Substitutions in a nanobody directed at a Ligilactobacillus BS ykrK family protein

Target sequence, possibly a single domain of the protein: MEKINIKKQLDRFASKSLPLWEEFPDLELYMDQLVSLGNRYLNGLLETKITASMVNSYVKKGLMSRPQKKKYNAQHLAELLVISLLKSVYSLDTVKSYNAELLHEFSPKESYNGFANLFNETLKSIANSQLPPTPNTRSLNTLTKYLIINAVIYKLLGENLLDYSLTQTKKL

Starting nanobody sequence: EVQLVESGGGLVQAGESLRLSCAASGSIGPRILMGWYRQPPGKQREGVAAIVLDRIIAYAESVKGRFAISKANAKNTVYLQMNSLRPEDTAVYYCKVAIRSTSYWGQGTQVTVSS

This is the structural model for those sequences.
């Protein structure tokens, strides 16, 4: 009985996934559409909701690209998803360092899809009660991305399982 | 496998209207994006309108107020109502459906708007 409930919680969490870049609309978005999409893509992964004030702050601090004529595109949406996930564990200064050191040699699309694929594969491995695969690499860049993404997922999953456990205790 | 079939294209005069349809066949799970793209002559394909996560509707600025995207879930169909057509709307119009990490495209339907 306890094993069955744990498996169901892992499957529920792992049913969440990040979209790939190809799933983003290829259309300019206003701020309210950007925020709405960001929150809907992260629904069930993050409890904290994205606000327009947060987006403006990310742009002002140089974490997120400037909009053109107050309109946002797929690059902004990708940046917003990554920032929001990393911020759950790391300071914004650390997130800025991640972008500056780890992603500067790749296109925005390549950087985002690399992040999203690794994130989604890690979720799938955990749902199958398996350790995420350790990359066979001497690249500091690759190892650092792997560790950062695993930290985010373990924190989010730990919070999800704790909330479930507290809910079961209250049912007495 | 999902197959998309567009219909409703044709030749019209400026100021007239057309309604494009895109019917999806096969098993469709949660539809993340349903949208319309177009490729004008000699230009790259561009987004026209999309319904994302069954709620968020976005339009290209050039068609906002003239075009309306809608869907009929019971028929697995997305529509594009194109009003006040202009010669610059002349293009091959493509339907796109994205389901999780997989995208499907229709074969396209020609829309030609004469002066």
């Amino acid at each position: 009985m306890e094993k069955i409930n744990i498996k169901k919680q892992l499957d529920r969490f792992a049913s969440k996934s990040l979209p790939l870049w190809e799933e983003f609309p290829d259309l300019e978005l206003y701020m309210d559409q950007l925020v709405s999409l960001g929150n809907r893509y992260l629904n069930g992964l993050l409890e904290t909701k994205i606000t327009a004030s947060m987006v403006n702050s990310y742009v002002k601090k140089g974490l997120m690209s400037r909009p053109q004529k107050k309109k946002y595109n797929a690059q902004h949406l990708a940046e917003l998803l990554v920032i929001s996930l990393l911020k759950s564990v790391y300071s914004l200064d650390t997130v800025k360092s991640y972008n500056a050191e780890l992603l500067h040699e790749f296109s925005p699309k390549e950087s985002y899809n690399g992040f999203a694929n690794l994130f989604n594969e890690t979720l799938k491995s955990i749902a199958n009660s398996q350790l995420p695969p350790t990359p066979n690499t001497r690249s500091l860049n690759t190892l650092t991305k792997y560790l950062i993404i695993n930290a985010v997922i373990y924190k989010l999953l730990g919070e999800n399982l704790l909330d479930y456990s507290l809910t079961q205790t209250k049912k007495l | 496998e999902v197959q998309l079939v567009e219909s409703g294209g044709g030749l019209v005069q400026a100021g007239e209207s057309l309604r494009l349809s895109c019917a999806a066949s096969g098993s469709i799970g949660p539809r993340i994006l349903m949208g319309w793209y177009r490729q004008p002559p000699g230009k790259q394909r561009e987004g026209v309108a999309a319904i994302v996560l069954d709620r968020i509707i976005a339009y290209a600025e050039s068609v906002k107020g003239r075009f309306a995207i809608s869907k009929a879930n019971a028929k697995n169909t997305v529509y594009l109502q194109m009003n006040s057509l202009r010669p610059e709307d002349t293009a091959v119009y493509y339907c796109k459906v994205a389901i999780r990490s997989t995208s499907y495209w229709g074969q396209g339907t020609q829309v030609t708007v004469s002066s």

The site comprises target residues E22, E23, Q33, S36, L37, R40 and Y41 in helices, and L20, F24 through Y30 and K71 in loops. It combines hydrophobic side chains with several acidic ones. Numbering is sequential along each chain and follows no antibody scheme. All structures and binding effects described here are computed, and none has been measured in the laboratory. Each design is built on and compared with the incumbent, the best design up to that point.

Design 1 introduces L53P in CDR2, where the leucine rests against target R40 and Y41. Judged against the starting nanobody, it is predicted to confer greatly diminished binding. No reliable binding arrangement emerges. Proline offers less hydrophobic reach and restricts the backbone, and either effect could unsettle this loop.

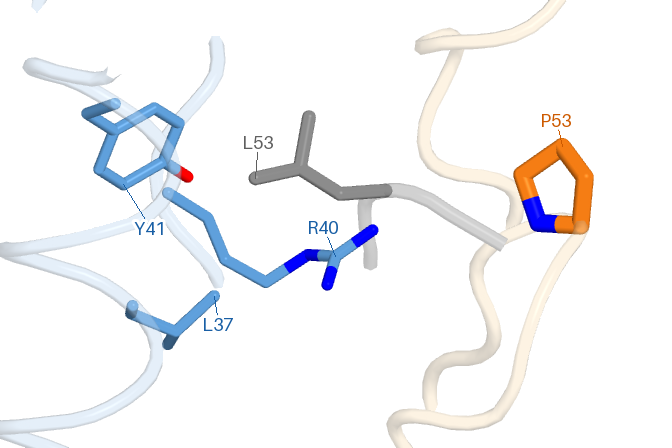
L53P laid onto the earlier design's pose beside target L37, R40 and Y41, with the old side chain gray, the new one orange and target residues blue. These views use one predicted model apiece and draw its polar contacts as dashes; the text goes by what most predictions agree on, which may be fewer bonds.

Design 2 makes S101K in CDR3. The serine touches target L20, and its backbone hydrogen-bonds to target E23. The result is that predicted binding deteriorates. Lysine keeps the L20 contact but loses the hydrogen bond and forms no salt bridge, which suggests that a long side chain fits poorly here despite the nearby acid.

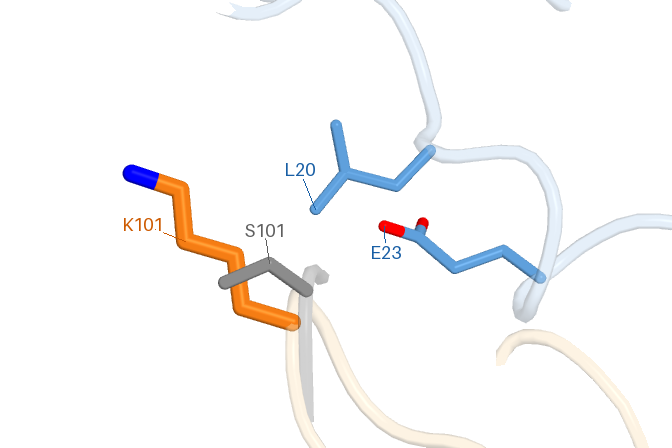
S101K with target L20 and E23.

Design 3 carries Y59R, at a CDR2 tyrosine that only grazes target L27. Predicted affinity is sharply down. The complex cannot be modelled with confidence, and so slight an original contact does not explain the loss. The ring may instead support the nanobody's own structure.

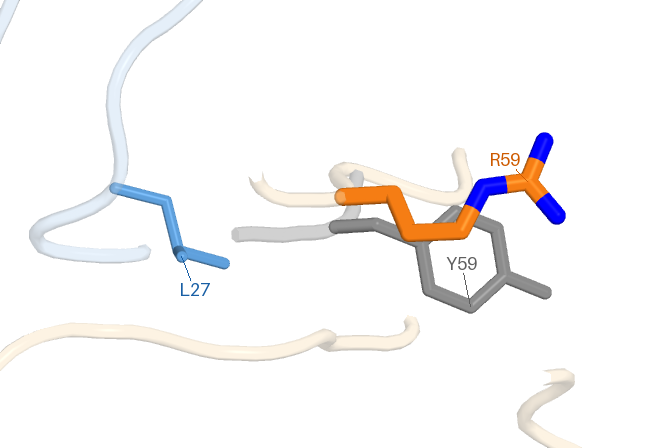
Y59R with target L27.

Design 4 makes S101G, replacing the serine that meets target L20 and E23. Relative to the incumbent, it is predicted to confer improved binding. Glycine gives up the L20 contact but retains the backbone hydrogen bond to E23. Its small size or flexibility probably lets the loop settle more comfortably. S101G is carried forward.

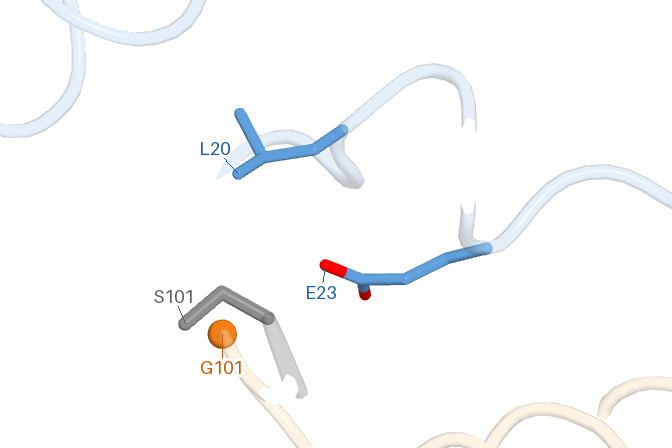
S101G with target L20 and E23.

Design 5 introduces S103T in CDR3, where serine lightly brushes target E22. Here, predicted binding holds about steady. Threonine makes the same marginal contact, so its extra methyl group apparently finds little to touch. The serine stays.

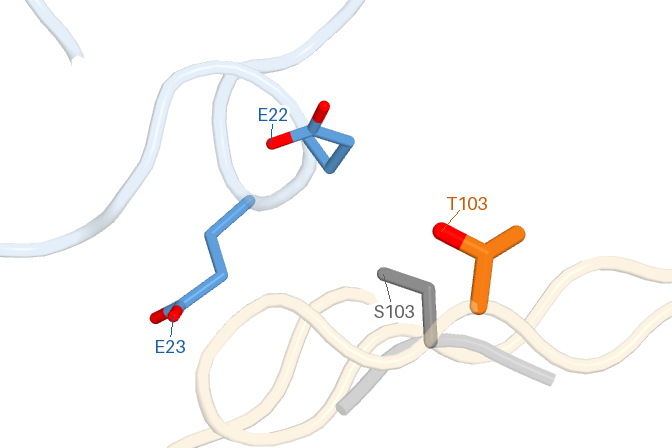
S103T with target E22 and E23.

Design 6 makes V52W in CDR2, where valine lies against target P25 and L37. Computed affinity falls steeply, and no dependable pose is found. The bulky indole probably cannot fit a hydrophobic space that accommodates valine.

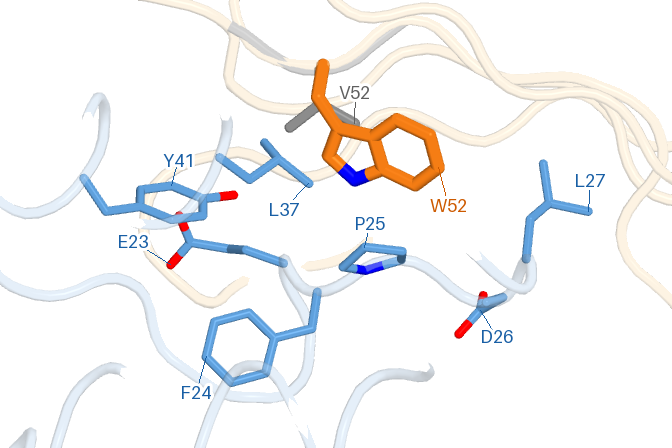
V52W with target E23, F24, P25, D26, L27, L37 and Y41.

Design 7 combines A50V and I57M in CDR2 with G101S and S103H in CDR3. Beforehand, A50 skims target P25 and L27, S103 skims E22, and the backbones of I57 and G101 hydrogen-bond to Q33 and E23, respectively. Against the incumbent, the set is predicted to weaken binding greatly. V50 packs against L27, M57 keeps the Q33 bond and H103 bonds to the E22 backbone. However, S101 lacks the E23 bond, nanobody A58 loses target L27, and nanobody R100 loses its bond to target S17. Reversing S101G probably contributes, although the other substitutions may share responsibility.

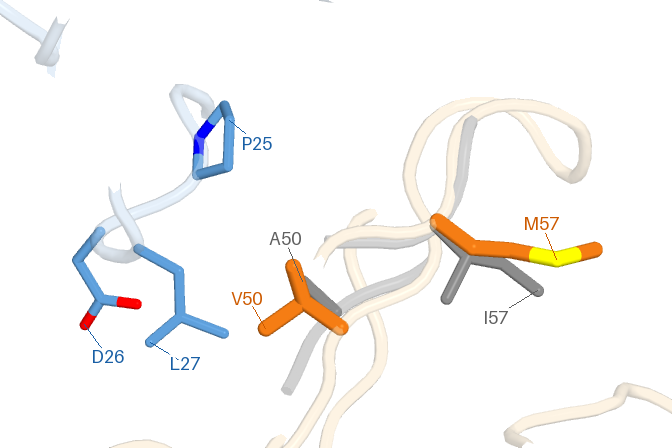
A50V and I57M with target P25, D26 and L27.

Design 8 carries I99L, at a CDR3 residue in faint contact with target E23. The modelled outcome is essentially unchanged binding. Leucine is just as peripheral, as might be expected for an exchange of isomers at the edge of the interface. The substitution is not retained.

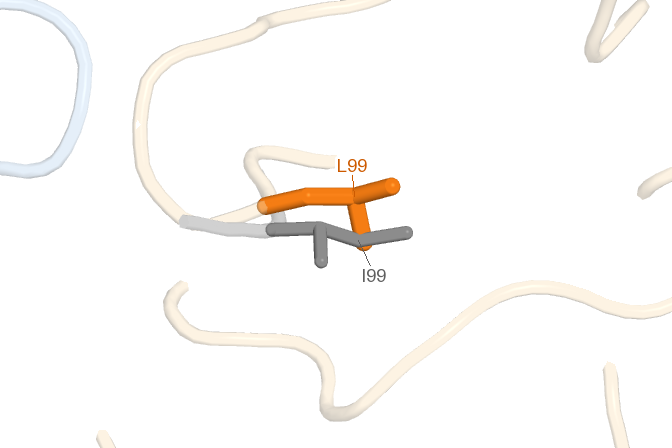
I99L, with no target residue near enough to be drawn.

Design 9 makes I57E in CDR2, where the isoleucine backbone hydrogen-bonds to target Q33. Predicted affinity is down. The bond persists with glutamate, so the contacts do not account for the decline. Added negative charge near an acidic site is one possible cause, and the loss of a β-branched residue is another.

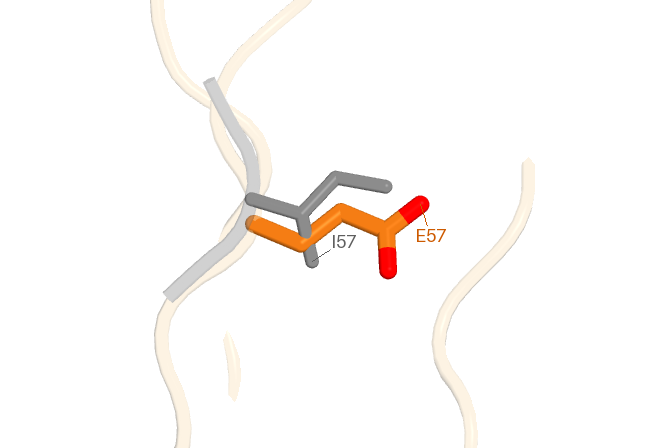
I57E, with no target residue close enough to appear.

Design 10 combines I32P in CDR1 with I56T, A58Q and Y59F in CDR2. In the incumbent, I32 touches target E23, I56 spans Q33, L37 and R40, A58 rests on L27, and Y59 grazes L27 and E28. Together the substitutions are predicted to confer diminished binding. P32 has no stable contact, and F59 remains marginal. T56 hydrogen-bonds to R40 but leaves Q33 and L37, while Q58 bonds to Q33 and moves from L27 to L37. Nanobody V52 also loses L37, and R55 loses R40. The new polar contacts may not repay the disrupted packing, but no single substitution can be blamed.

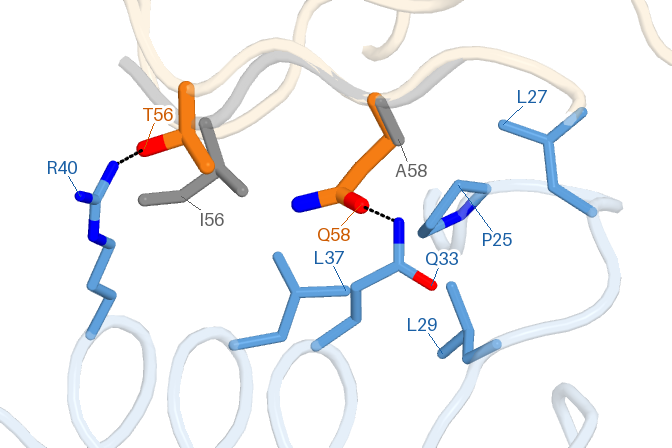
I56T and A58Q, with the old binder laid onto the new pose, beside target P25, L27, L29, Q33, L37 and R40.

Design 11 makes I56V alone, shortening the side chain that spans target Q33, L37 and R40. In this case, predicted binding improves. Valine keeps Q33 and L37 but releases R40 in this model. Elsewhere, nanobody R31 gains contact with target P19, and R100 loses its bond to target S17. A smaller residue that is still hydrophobic may seat CDR2 more easily against the helix. I56V joins S101G in the incumbent.

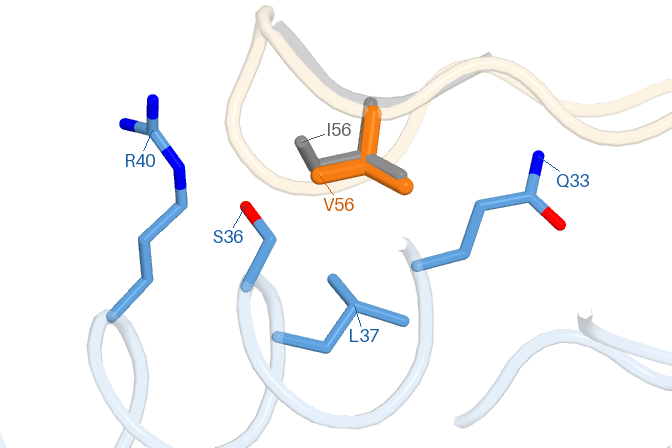
I56V with target Q33, S36, L37 and R40.

Design 12 introduces G101R, at the glycine whose backbone bonds to target E23. Computed affinity drops heavily. Arginine preserves that bond and touches L20, while nanobody R31 loses target P19. The hydrogen bond is thus not sufficient by itself. Taken with serine and lysine, this result suggests that a side chain here crowds or strains the loop.

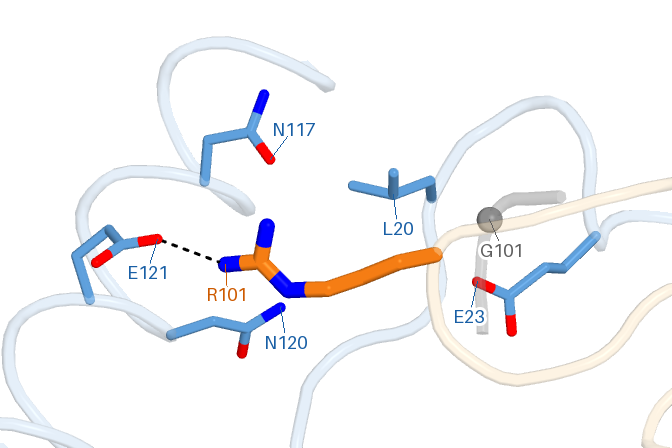
G101R with target L20, E23, N117, N120 and E121.

Design 13 makes A58V in CDR2, where alanine contacts target L27. Compared with the incumbent, it is predicted to confer no appreciable change in binding. Valine reaches L29 as well as L27, and nanobody K96 trades a hydrogen bond to the target E22 backbone for a salt bridge with D26. The leucines seem to accept the larger group without a clear net benefit, and the incumbent stands.

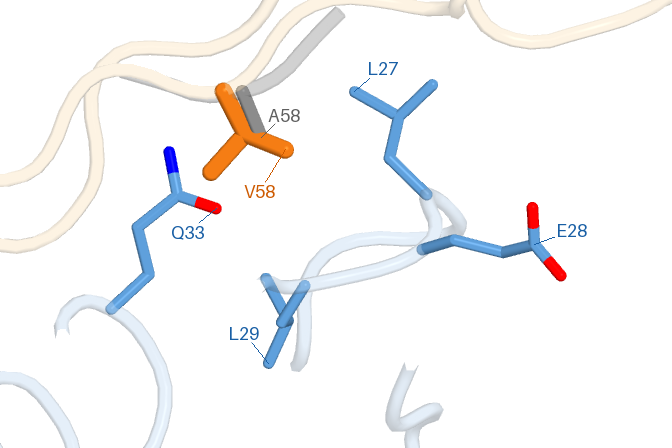
A58V with target L27, E28, L29 and Q33.

Design 14 combines I28S and I32Q in CDR1 with A58V and S103G. In the incumbent, neither isoleucine has a persistent target contact, A58 touches L27, and S103 brushes E22. For this combination, predicted binding improves. Q32 and neighboring L33 now pack against target E23, and V58 covers L27 and L29. S28 stays out of contact and G103 remains marginal. Nanobody R31 loses target S17 and P19, and Y37 loses a hydrogen bond to D26. A closer fit of CDR1 against E23 is a plausible explanation, since A58V alone is neutral, but the contributions cannot be separated. All four substitutions are carried forward.

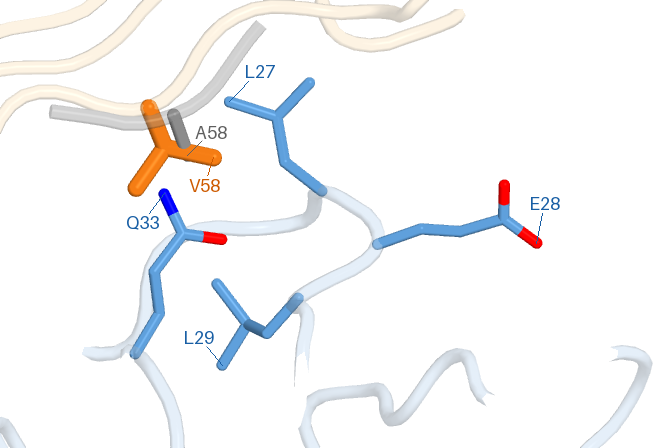
A58V with target L27, E28, L29 and Q33.

Design 15 makes Q32E, at the CDR1 glutamine lying against target E23. Predicted affinity is roughly flat. Glutamate keeps the contact despite bringing like charges together. Nanobody L33 gains target F24, and Y37 exchanges packing on D26 for a bond to the P25 backbone. These adjustments or solvent exposure may offset the repulsion. Glutamine is kept.

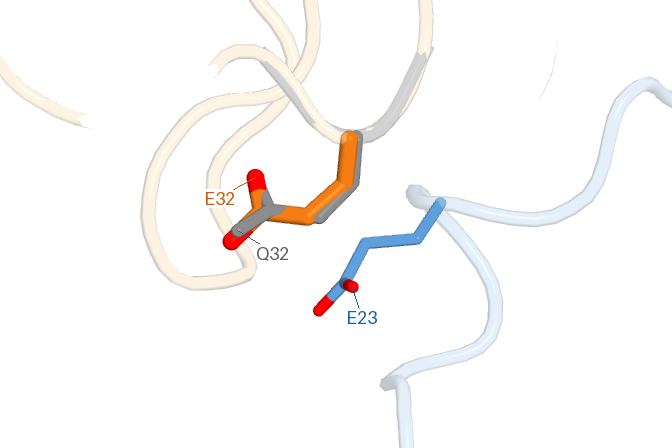
Q32E with target E23.

Design 16 combines Q32K, L53R, V58T and Y59F. The outgoing residues contact target E23 (Q32), R40 and Y41 (L53), L27 and L29 (V58) and, faintly, L27 (Y59). Judged against the incumbent, the set is predicted to confer much weaker binding. K32 touches E23 without a salt bridge. R53 retains the packing and adds hydrogen bonds to R40 and the backbones of S17 and Y41. T58 shifts from L27 toward L37, F59 stays marginal, and nanobody E61 loses its bond to target Y30. Positive charge beside R40 and a hydroxyl among the leucines could both be costly, though neither is tested alone.

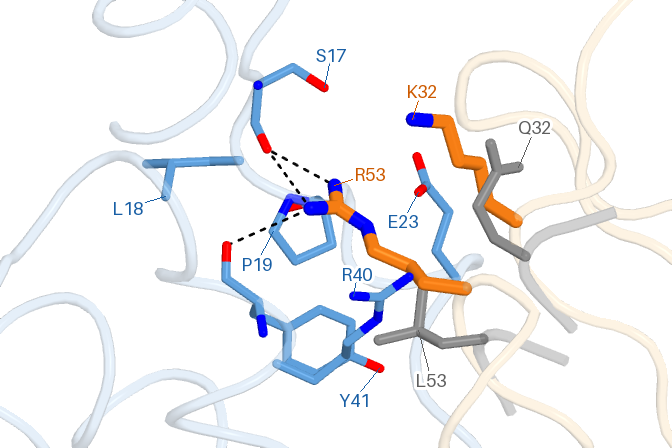
L53R and Q32K with target S17, L18, P19, E23, R40 and Y41.

The best design overall is design 14, which carries I28S, I32Q, I56V, A58V, S101G and S103G. It has a confidently modelled interface and is predicted to bind far better than the starting nanobody.

Its sequence is: EVQLVESGGGLVQAGESLRLSCAASGSSGPRQLMGWYRQPPGKQREGVAAIVLDRVIVYAESVKGRFAISKANAKNTVYLQMNSLRPEDTAVYYCKVAIRGTGYWGQGTQVTVSS

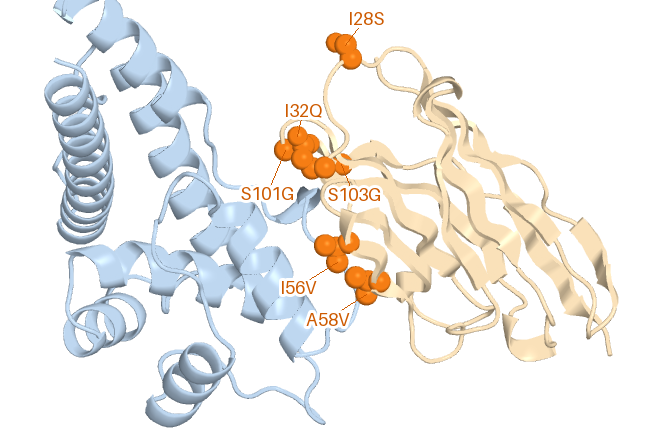
The whole final complex, with the target pale blue, the binder pale orange and side chains that differ from the start as orange spheres.

For this target, the predictions favor modestly sized hydrophobic residues in CDR2. Nanobody V52 fits against target P25 and L37, L53 against R40 and Y41, and V56 against L37 and, in the final model, R40. Alanine or valine at 58 serves to cover target L27. Target E23 is met by nanobody Q32, L33 and A98 and by the backbone at 101, where glycine is the best residue tested. Hydrogen bonds from nanobody Y37, E61 and K96 to target D26, Y30 and E22, respectively, complete the interface, while peripheral positions 99 and 103 tolerate conservative exchanges.

The predictions disfavor tryptophan at nanobody position 52, proline at 53, glutamate at 57, arginine at 59 and long basic side chains at 101. Designs that add hydrogen bonds while disturbing the CDR2 packing also fare poorly, so a close fit appears to matter more here than additional polar contacts.